The starting design was a 79-residue minibinder that laid its β-sheet against bacterial SsrA-binding protein. All structures and binding effects described here were predicted from computer-generated interfaces, and none was measured.

Starting design: GEKFLQWEDDKAIYQVYIEDGDLFLQIIERYDASYHIIDDYKKYSDEEIIEILVNDLREDGLEEFIDKVVELVREFLAQ

Target: MRSSPSTPARPQAHPRHQGCHPVRKILLRNRTVHHNYDIIKSYEAGLVLKGWEVKSLRQGQGAVKDSFAKENQGTLMIENLYIPPYKNAPKSGEGQSRRPRNILLHAKEINKLKNAASNPGTTIAVIQIYLTPKGKIKAEIGIASGKTKHDKREALKKKDWQRQKQRLLKKDVRF

The predicted pose of the binder on its target:
């Protein structure tokens, strides 16, 4: 019988465990999304990433605050997600820090996101990116409606007054 | 410009490549993707590389992909 694996004791190709409880680890959190939007519904989605991006994310690099999701012909992509090259990363990653990345979801869920995003003031937001207990990288993607009900009413009141004021000023031009 | 090999079947797309001295294995399923990385892979023999990846797949519950991954990685390393 061959001896046990010749690899060093407990080495994995890459560190993956941090403790005995299976907990999610937040890698990137959109800290402003709940301030700017009401999240109507969210979904857990897979991501198609390059290897250097996975290393950067696992090292705590990146930003999700400026990102959004966009549907095109049944495919959902994260746009403007920032993942910088890690220290000593290959040069091929330069200029690719904000490349589009594919999102893996059921077609039915993509259609729900597409339909919701067609409403004015609604977008598909990237809420957070996290590491699952099994070491997979997932994203929380949500239907985000801009401004609370209160904020929407205030914006509408201002807009109505601006339109009405312009009408009045135009009629008064002869005073 | 480093080595890259990609296969696909009805279950997944499989990619293995070297980037900056690290070996990357990626399995892209319909609704999920998994990633396995060996830093500085040349410090391991081919059989050690395969053993590490197989152990990672078992730990992740990806046993159904082991045979395909072993075949892919052996072909890749033999280039």
């Amino acid at each position: 019988m061959r001896s046990s694996p010749s690899t060093p004791a407990r080495p994995q190709a890459h560190p993956r465990h941090q403790g005995c409880h299976p907990v999610r680890k937040i890698l990137l959190r959109n800290r402003t999304v709940h301030h700017n939007y009401d999240i109507i519904k969210s979904y857990e989605a897979g991501l198609v990433l390059k290897g250097w991006e996975v290393k950067s994310l696992r090292q705590g690099q990146g930003a999700v605050k400026d990102s959004f999701a966009k549907e095109n012909q049944g495919t959902l992509m994260i746009e403007n997600l920032y993942i910088p090259p890690y220290k000593n990363a290959p040069k091929s990653g330069e200029g690719q820090s904000r490349r589009p990345r594919n999102i893996l979801l059921h077609a039915k869920e993509i259609n729900k996101l597409k339909n919701a995003a067609s409403n004015p003031g609604t977008t598909i937001a990237v809420i957070q990116i996290y590491l699952t207990p099994k070491g997979k990288i997932k994203a929380e993607i949500g239907i985000a409606s801009g401004k609370t009900k209160h904020d929407k009413r205030e914006a509408l009141k201002k807009k109505d007054w601006q339109r009405q004021k312009q009408r009045l000023l135009k009629k008064d031009v002869r005073f | 410009g480093e080595k890259f090999l990609q296969w696909e079947d009805d279950k997944a797309i499989y990619q293995v490549y070297i980037e900056d001295g690290d070996l990357f294995l990626q399995i892209i399923e319909r609704y999920d993707a998994s990633y396995h990385i060996i830093d500085d892979y040349k410090k391991y023999s081919d059989e050690e590389i395969i053993e590490i990846l197989v152990n990672d797949l078992r730990e992740d519950g990806l046993e159904e992909f082991i045979d395909k991954v072993v075949e892919l990685v052996r072909e890749f390393l033999a280039q």

Binder Y17, Q26 and Y35 hydrogen-bonded to the target backbone at G51, L49 and L47, while binder F24, I28 and I37 rested on target G51, V48 and V54, respectively. Acidic residues flanked this center: binder D22 and D39 paired with target K55, and binder D32 with target K136 and K138. At the edges, binder E19 and D20 met target P90, and binder Y31 met target L105 and H106. Each trial edited the binder and was compared with the reference, the best design up to that point.

Trial 1 combined K11R and A33E, and the predicted call was worse. Loop residue K11 had made no steady target contact, and A33, on strand 4, had grazed target L47, L104 and K136. The variant could not be placed with confidence. Glutamate may have been too large or too charged beside the leucines, but this trial could not separate the edits.

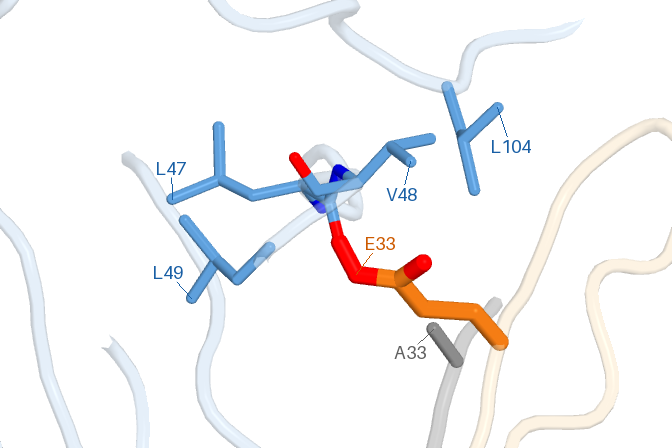
A33E near target L47, V48, L49 and L104, with the old side chain gray, the new one orange and target residues blue. Only one of the repeated predictions is pictured each time, with dashes for its possible hydrogen bonds; the text goes by what most predictions agree on, which may be fewer bonds.

In trial 2, the predicted outcome of Y17F with I52M was a loss of binding. Y17, on strand 2, had hydrogen-bonded to the backbone of target G51, whereas I52, on helix 1, only brushed target A13. No reliable pose emerged. Removing the tyrosine hydroxyl was a plausible cause, although the methionine could also have contributed.

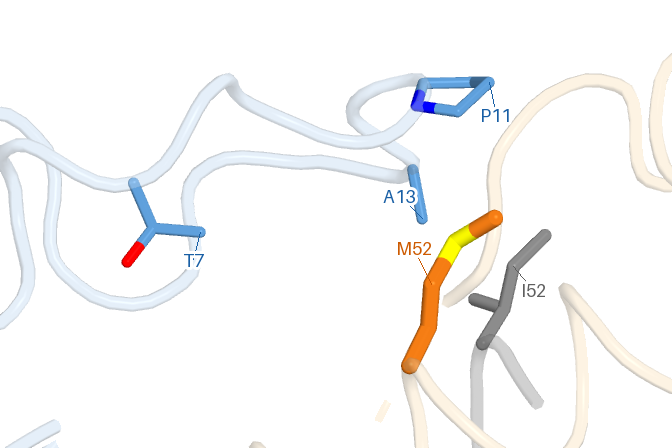
I52M with target T7, P11 and A13.

When Y31V and D32I were applied in trial 3, binding was predicted to weaken. Loop residue Y31 had lain against target L105 and H106 and hydrogen-bonded to the latter, and D32 had bridged target K136 and K138. The new complex was uncertain. Valine and isoleucine can supply neither side-chain hydrogen bonds nor charge, so either edit could have mattered.

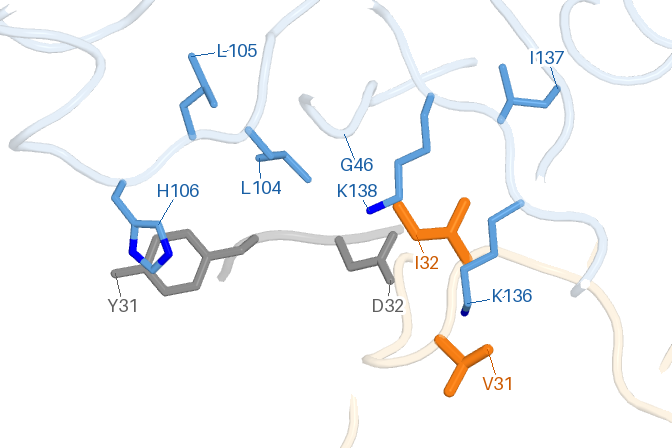
Y31V and D32I, laid onto the earlier pose, with target L105, H106, K136 and K138.

In trial 4, E19K with I38E was unfavorable for predicted binding. E19, on strand 2, had touched target W52 and P90 and hydrogen-bonded to S92, while I38, on strand 4, had no lasting target contact. No dependable placement was found. A lysine might have lost that hydrogen bond and suited the basic surface poorly, but neither edit was tested alone.

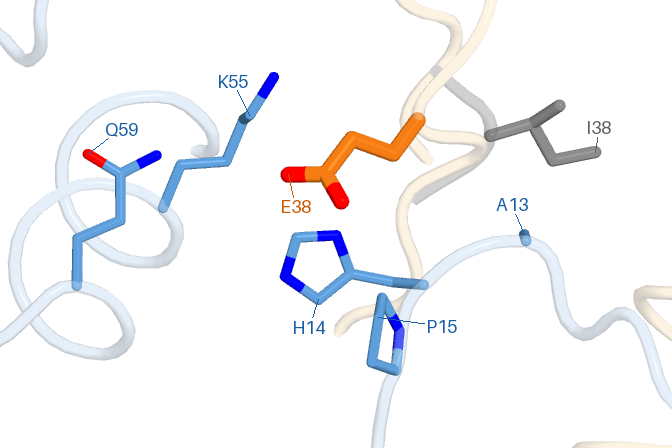
I38E, laid onto the earlier pose, with target H14, P15, K55 and Q59.

In trial 5, Y35K with H36T pushed predicted binding downward. On strand 4, Y35 had hydrogen-bonded to the backbone of target L47 and L49 and leaned on L49 and V54, while H36 had skimmed target R16. The variant's position was unresolved. Added positive charge near a lysine- and arginine-rich surface was one possible cause, with the threonine's share unknown.

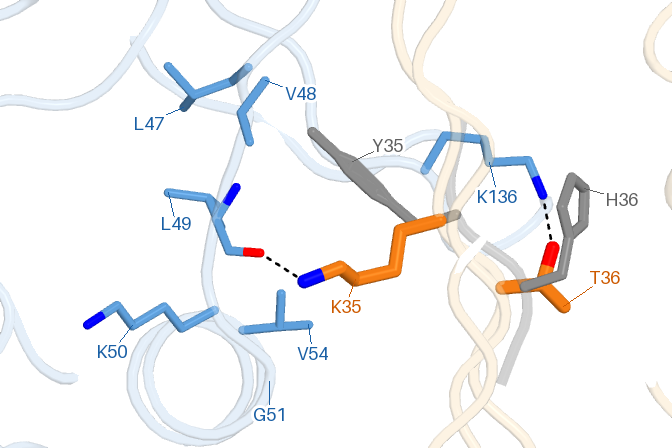
Y35K and H36T with target L47, L49, K50 and V54.

Trial 6 paired I38T with D56S, and the computed call was worse. I38 had no regular target partner, and D56, on helix 1, had only grazed target A13. The variant lacked a trustworthy pose, which these sparse contacts did not explain. The starting design remained the reference.

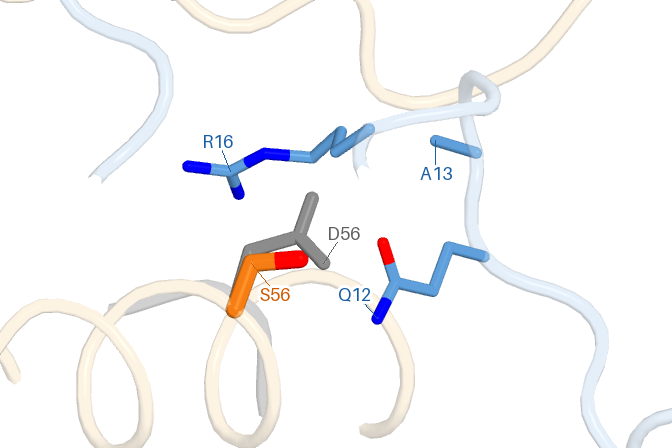
D56S, laid onto the earlier pose, with target Q12, A13 and R16.

In trial 7, the predicted outcome of I28Q with D60K was a gain in binding. Q28, on strand 3, kept the isoleucine's contact with target V48. On helix 1, D60 had scarcely reached target K134, but K60 lay along target G135 and K136, despite coming near the like charge of R58. The pose shifted, and the backbone of binder Y35 gained a hydrogen bond to target R58. The longer side chain or the repositioning may have helped, though neither edit could be credited alone. Both were carried into the new reference.

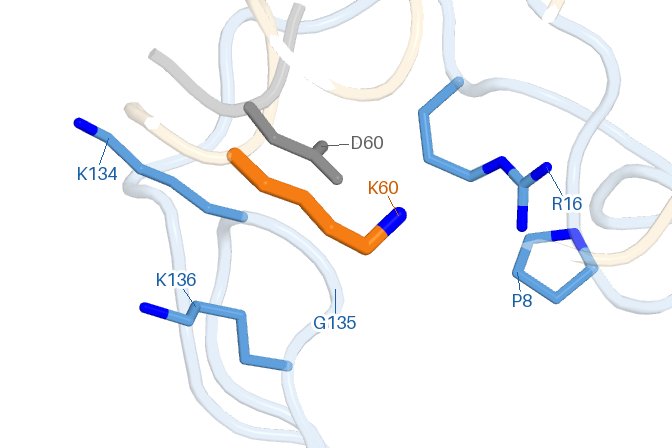
D60K with target R16, K134, G135 and K136.

When A33E and E63D were applied in trial 8, binding was expected to weaken sharply. A33 had lightly touched target L47 and L104, and E63, on helix 2, had no steady target contact. No credible pose was obtained. This second setback involving A33E suggested that glutamate suited the site poorly, although it again had a companion edit.

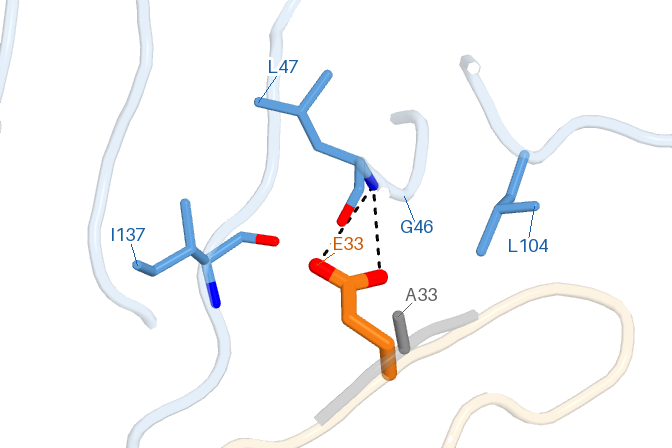
A33E with target G46, L47 and L104.

In trial 9, Y35D was favorable for predicted binding. Aspartate gave up the tyrosine's hydrogen bonds to the backbone of target L47 and L49 and its packing on L49. It retained contact with target V54 and the backbone hydrogen bond to R58. Negative charge may have suited the basic surroundings, but the contacts alone did not explain the gain. This variant became the reference.

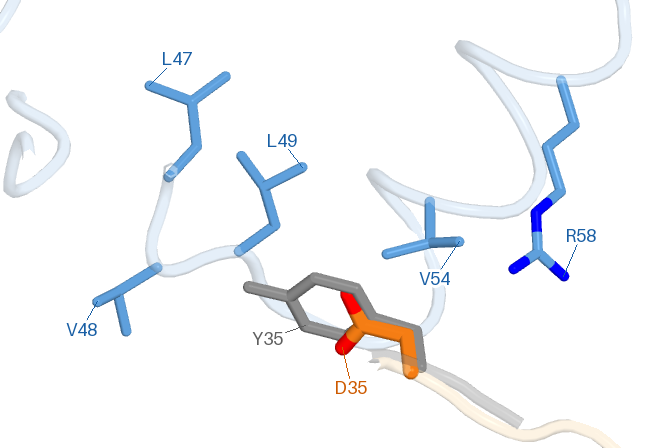
Y35D with target L47, L49, V54 and R58.

In trial 10, D32L pushed predicted binding steeply downward. D32, on strand 4, had formed salt bridges with target K136 and K138, and the leucine variant could not be positioned reliably. Leucine is similar in size but uncharged, so this single edit pointed to a need for the carboxylate, consistent with trial 3.

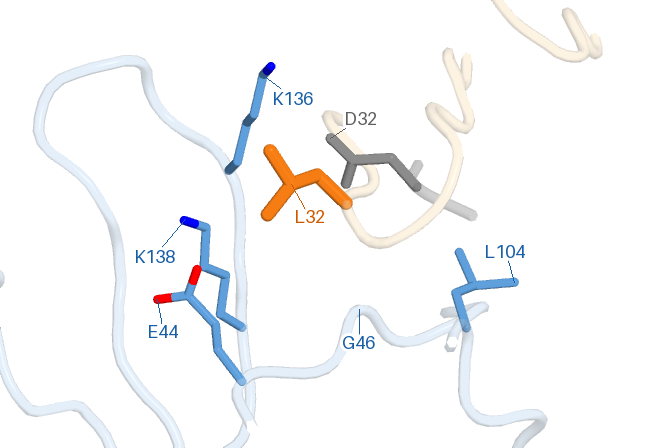
D32L with target L104, K136 and K138.

Trial 11 combined K60Q and L62N, and the predicted call was better. Q60 stayed against target K136 but lost the lysine's contact with G135. N62, on helix 2, grazed target K136 just as the leucine had, and binder D20 regained contact with target P90. Glutamine may have offered reach without positive charge, though its effect was not separated from that of N62. Both edits entered the reference.

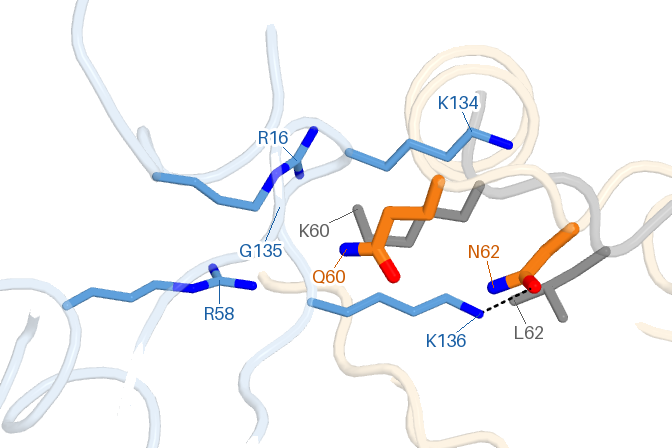
K60Q and L62N with target R58, G135 and K136.

In trial 12, the predicted outcome of K11R with A33E, now on the updated reference, was a large loss of binding. K11 still lacked a steady target partner, and A33 still brushed target L47, L104 and K136. As in trial 1, the placement was uncertain, so the intervening changes had not made this pair tolerable.

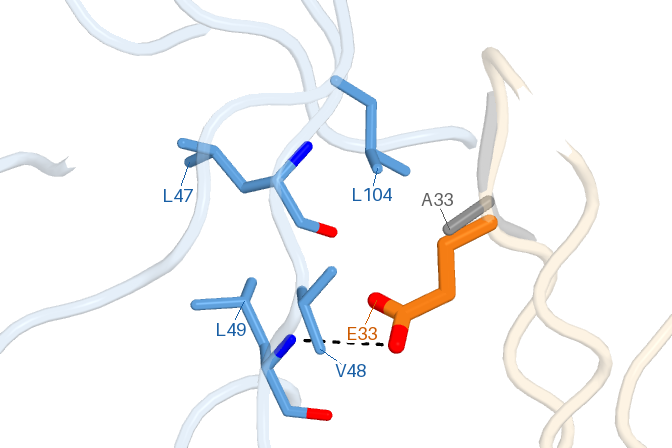
A33E with target L47, V48, L49 and L104.

When I37Q was applied in trial 13, binding was predicted to weaken greatly. I37, on strand 4, had nestled against target H14, V54 and K55. Glutamine exchanged these contacts for a hydrogen bond to target R58, and the pose moved. Binder E19 switched its hydrogen bond from target S92 to the backbone of W52, binder D20 moved from target P90 to Y86, and binder F24 lost target K55. The new polar contacts apparently could not replace a hydrophobic anchor.

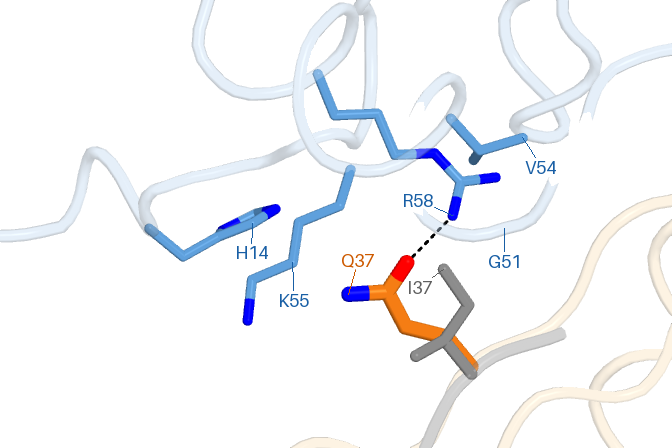
I37Q with target H14, V54, K55 and R58.

In trial 14, D35Y was about neutral for predicted binding, and D35 was kept. Tyrosine recovered its hydrogen bonds to the backbone of target L47 and L49 and its packing on L49, while the V54 and R58 contacts persisted. However, binder Q26 lost its hydrogen bond to the backbone of target L49, which may have offset those additions. The advantage of aspartate in trial 9 thus seemed to depend on the surrounding design.

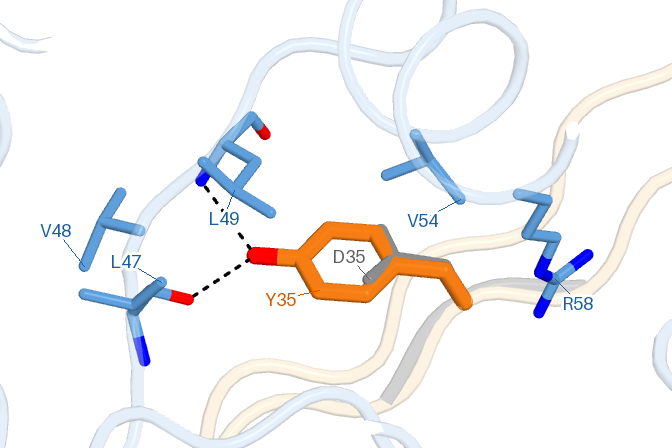
D35Y with target L47, L49, V54 and R58.

In trial 15, K11R left predicted binding essentially where it was, and the edit was not retained. Neither lysine nor arginine engaged the target steadily from this loop. Because trial 12 differed from this variant only by A33E, its large loss could be attributed to the glutamate.

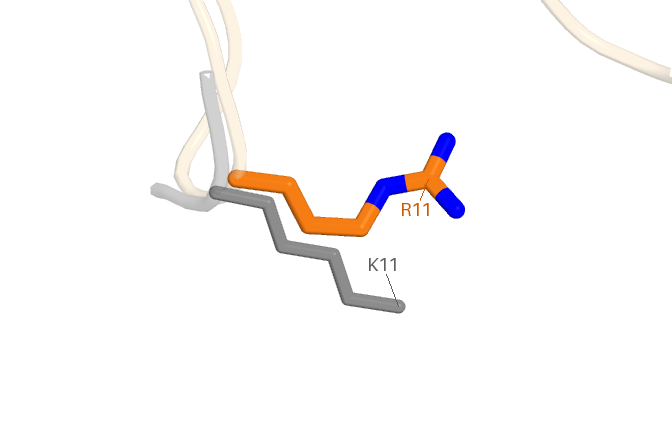
K11R, with no target residue close enough to be drawn.

Trial 16 paired A33E with E63D again, and the computed call was far worse. This time a pose was obtained, though a shifted one. E33 left the alanine's position near target L47, L104 and K136, touching V48 and hydrogen-bonding to the backbone of L49. Position 63 still made no steady target contact. Binder D20 lost target P90, and binder F24 lost target K55. The larger side chain seemed to gain local contacts at the expense of the overall fit.

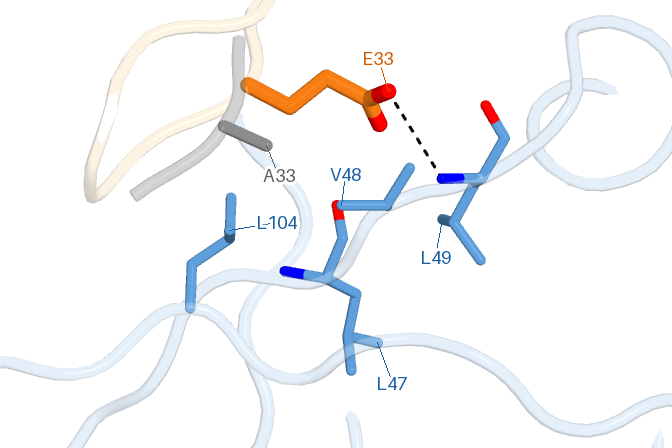
A33E with target L47, V48, L49 and L104.

The best design overall was that of trial 11, which differed from the start by I28Q, Y35D, D60Q and L62N. Its predicted binding was far better than that of the starting design, and its modelled interface was confident.

Final design: GEKFLQWEDDKAIYQVYIEDGDLFLQIQERYDASDHIIDDYKKYSDEEIIEILVNDLREQGNEEFIDKVVELVREFLAQ

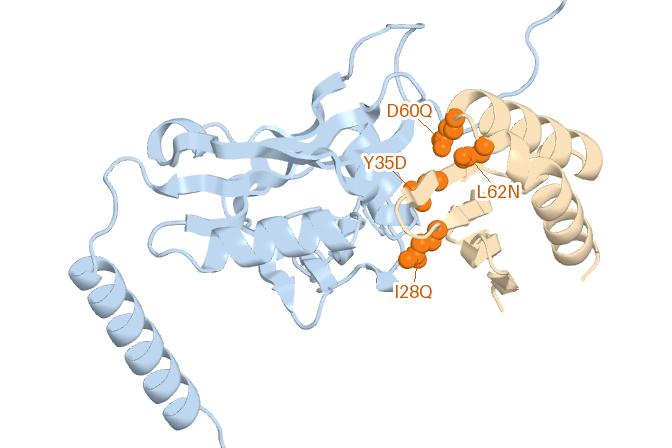
The whole final complex, with the target pale blue, the binder pale orange and side chains that differ from the start as orange spheres.

The predictions favored a binder that covered the target's V48–V54 stretch and met the surrounding basic residues with acids. Single edits gave the clearest support for aspartate at binder position 32, facing target K136 and K138, and hydrophobic isoleucine at 37, against target H14, V54 and K55. Position 33 appeared to need a small residue such as alanine near target L47 and L104. Position 35 accepted aspartate or tyrosine, and neutral glutamine at 60 suited target K136, although it arrived together with N62.

The favored interface also used binder Y17 and Q26 to hydrogen-bond to the target backbone, F24, Q28 and Y31 for packing, and E19 to reach target S92. Binder D22 and D39 paired with target K55, and binder D56 and E59 with target R16. None of these residues was tested alone. The predictions argued against hydrophobic replacements at 32, glutamate at 33 and glutamine at 37, and more tentatively against lysine at 19 or 35. Added hydrogen bonds did not improve predicted binding when they displaced existing contacts.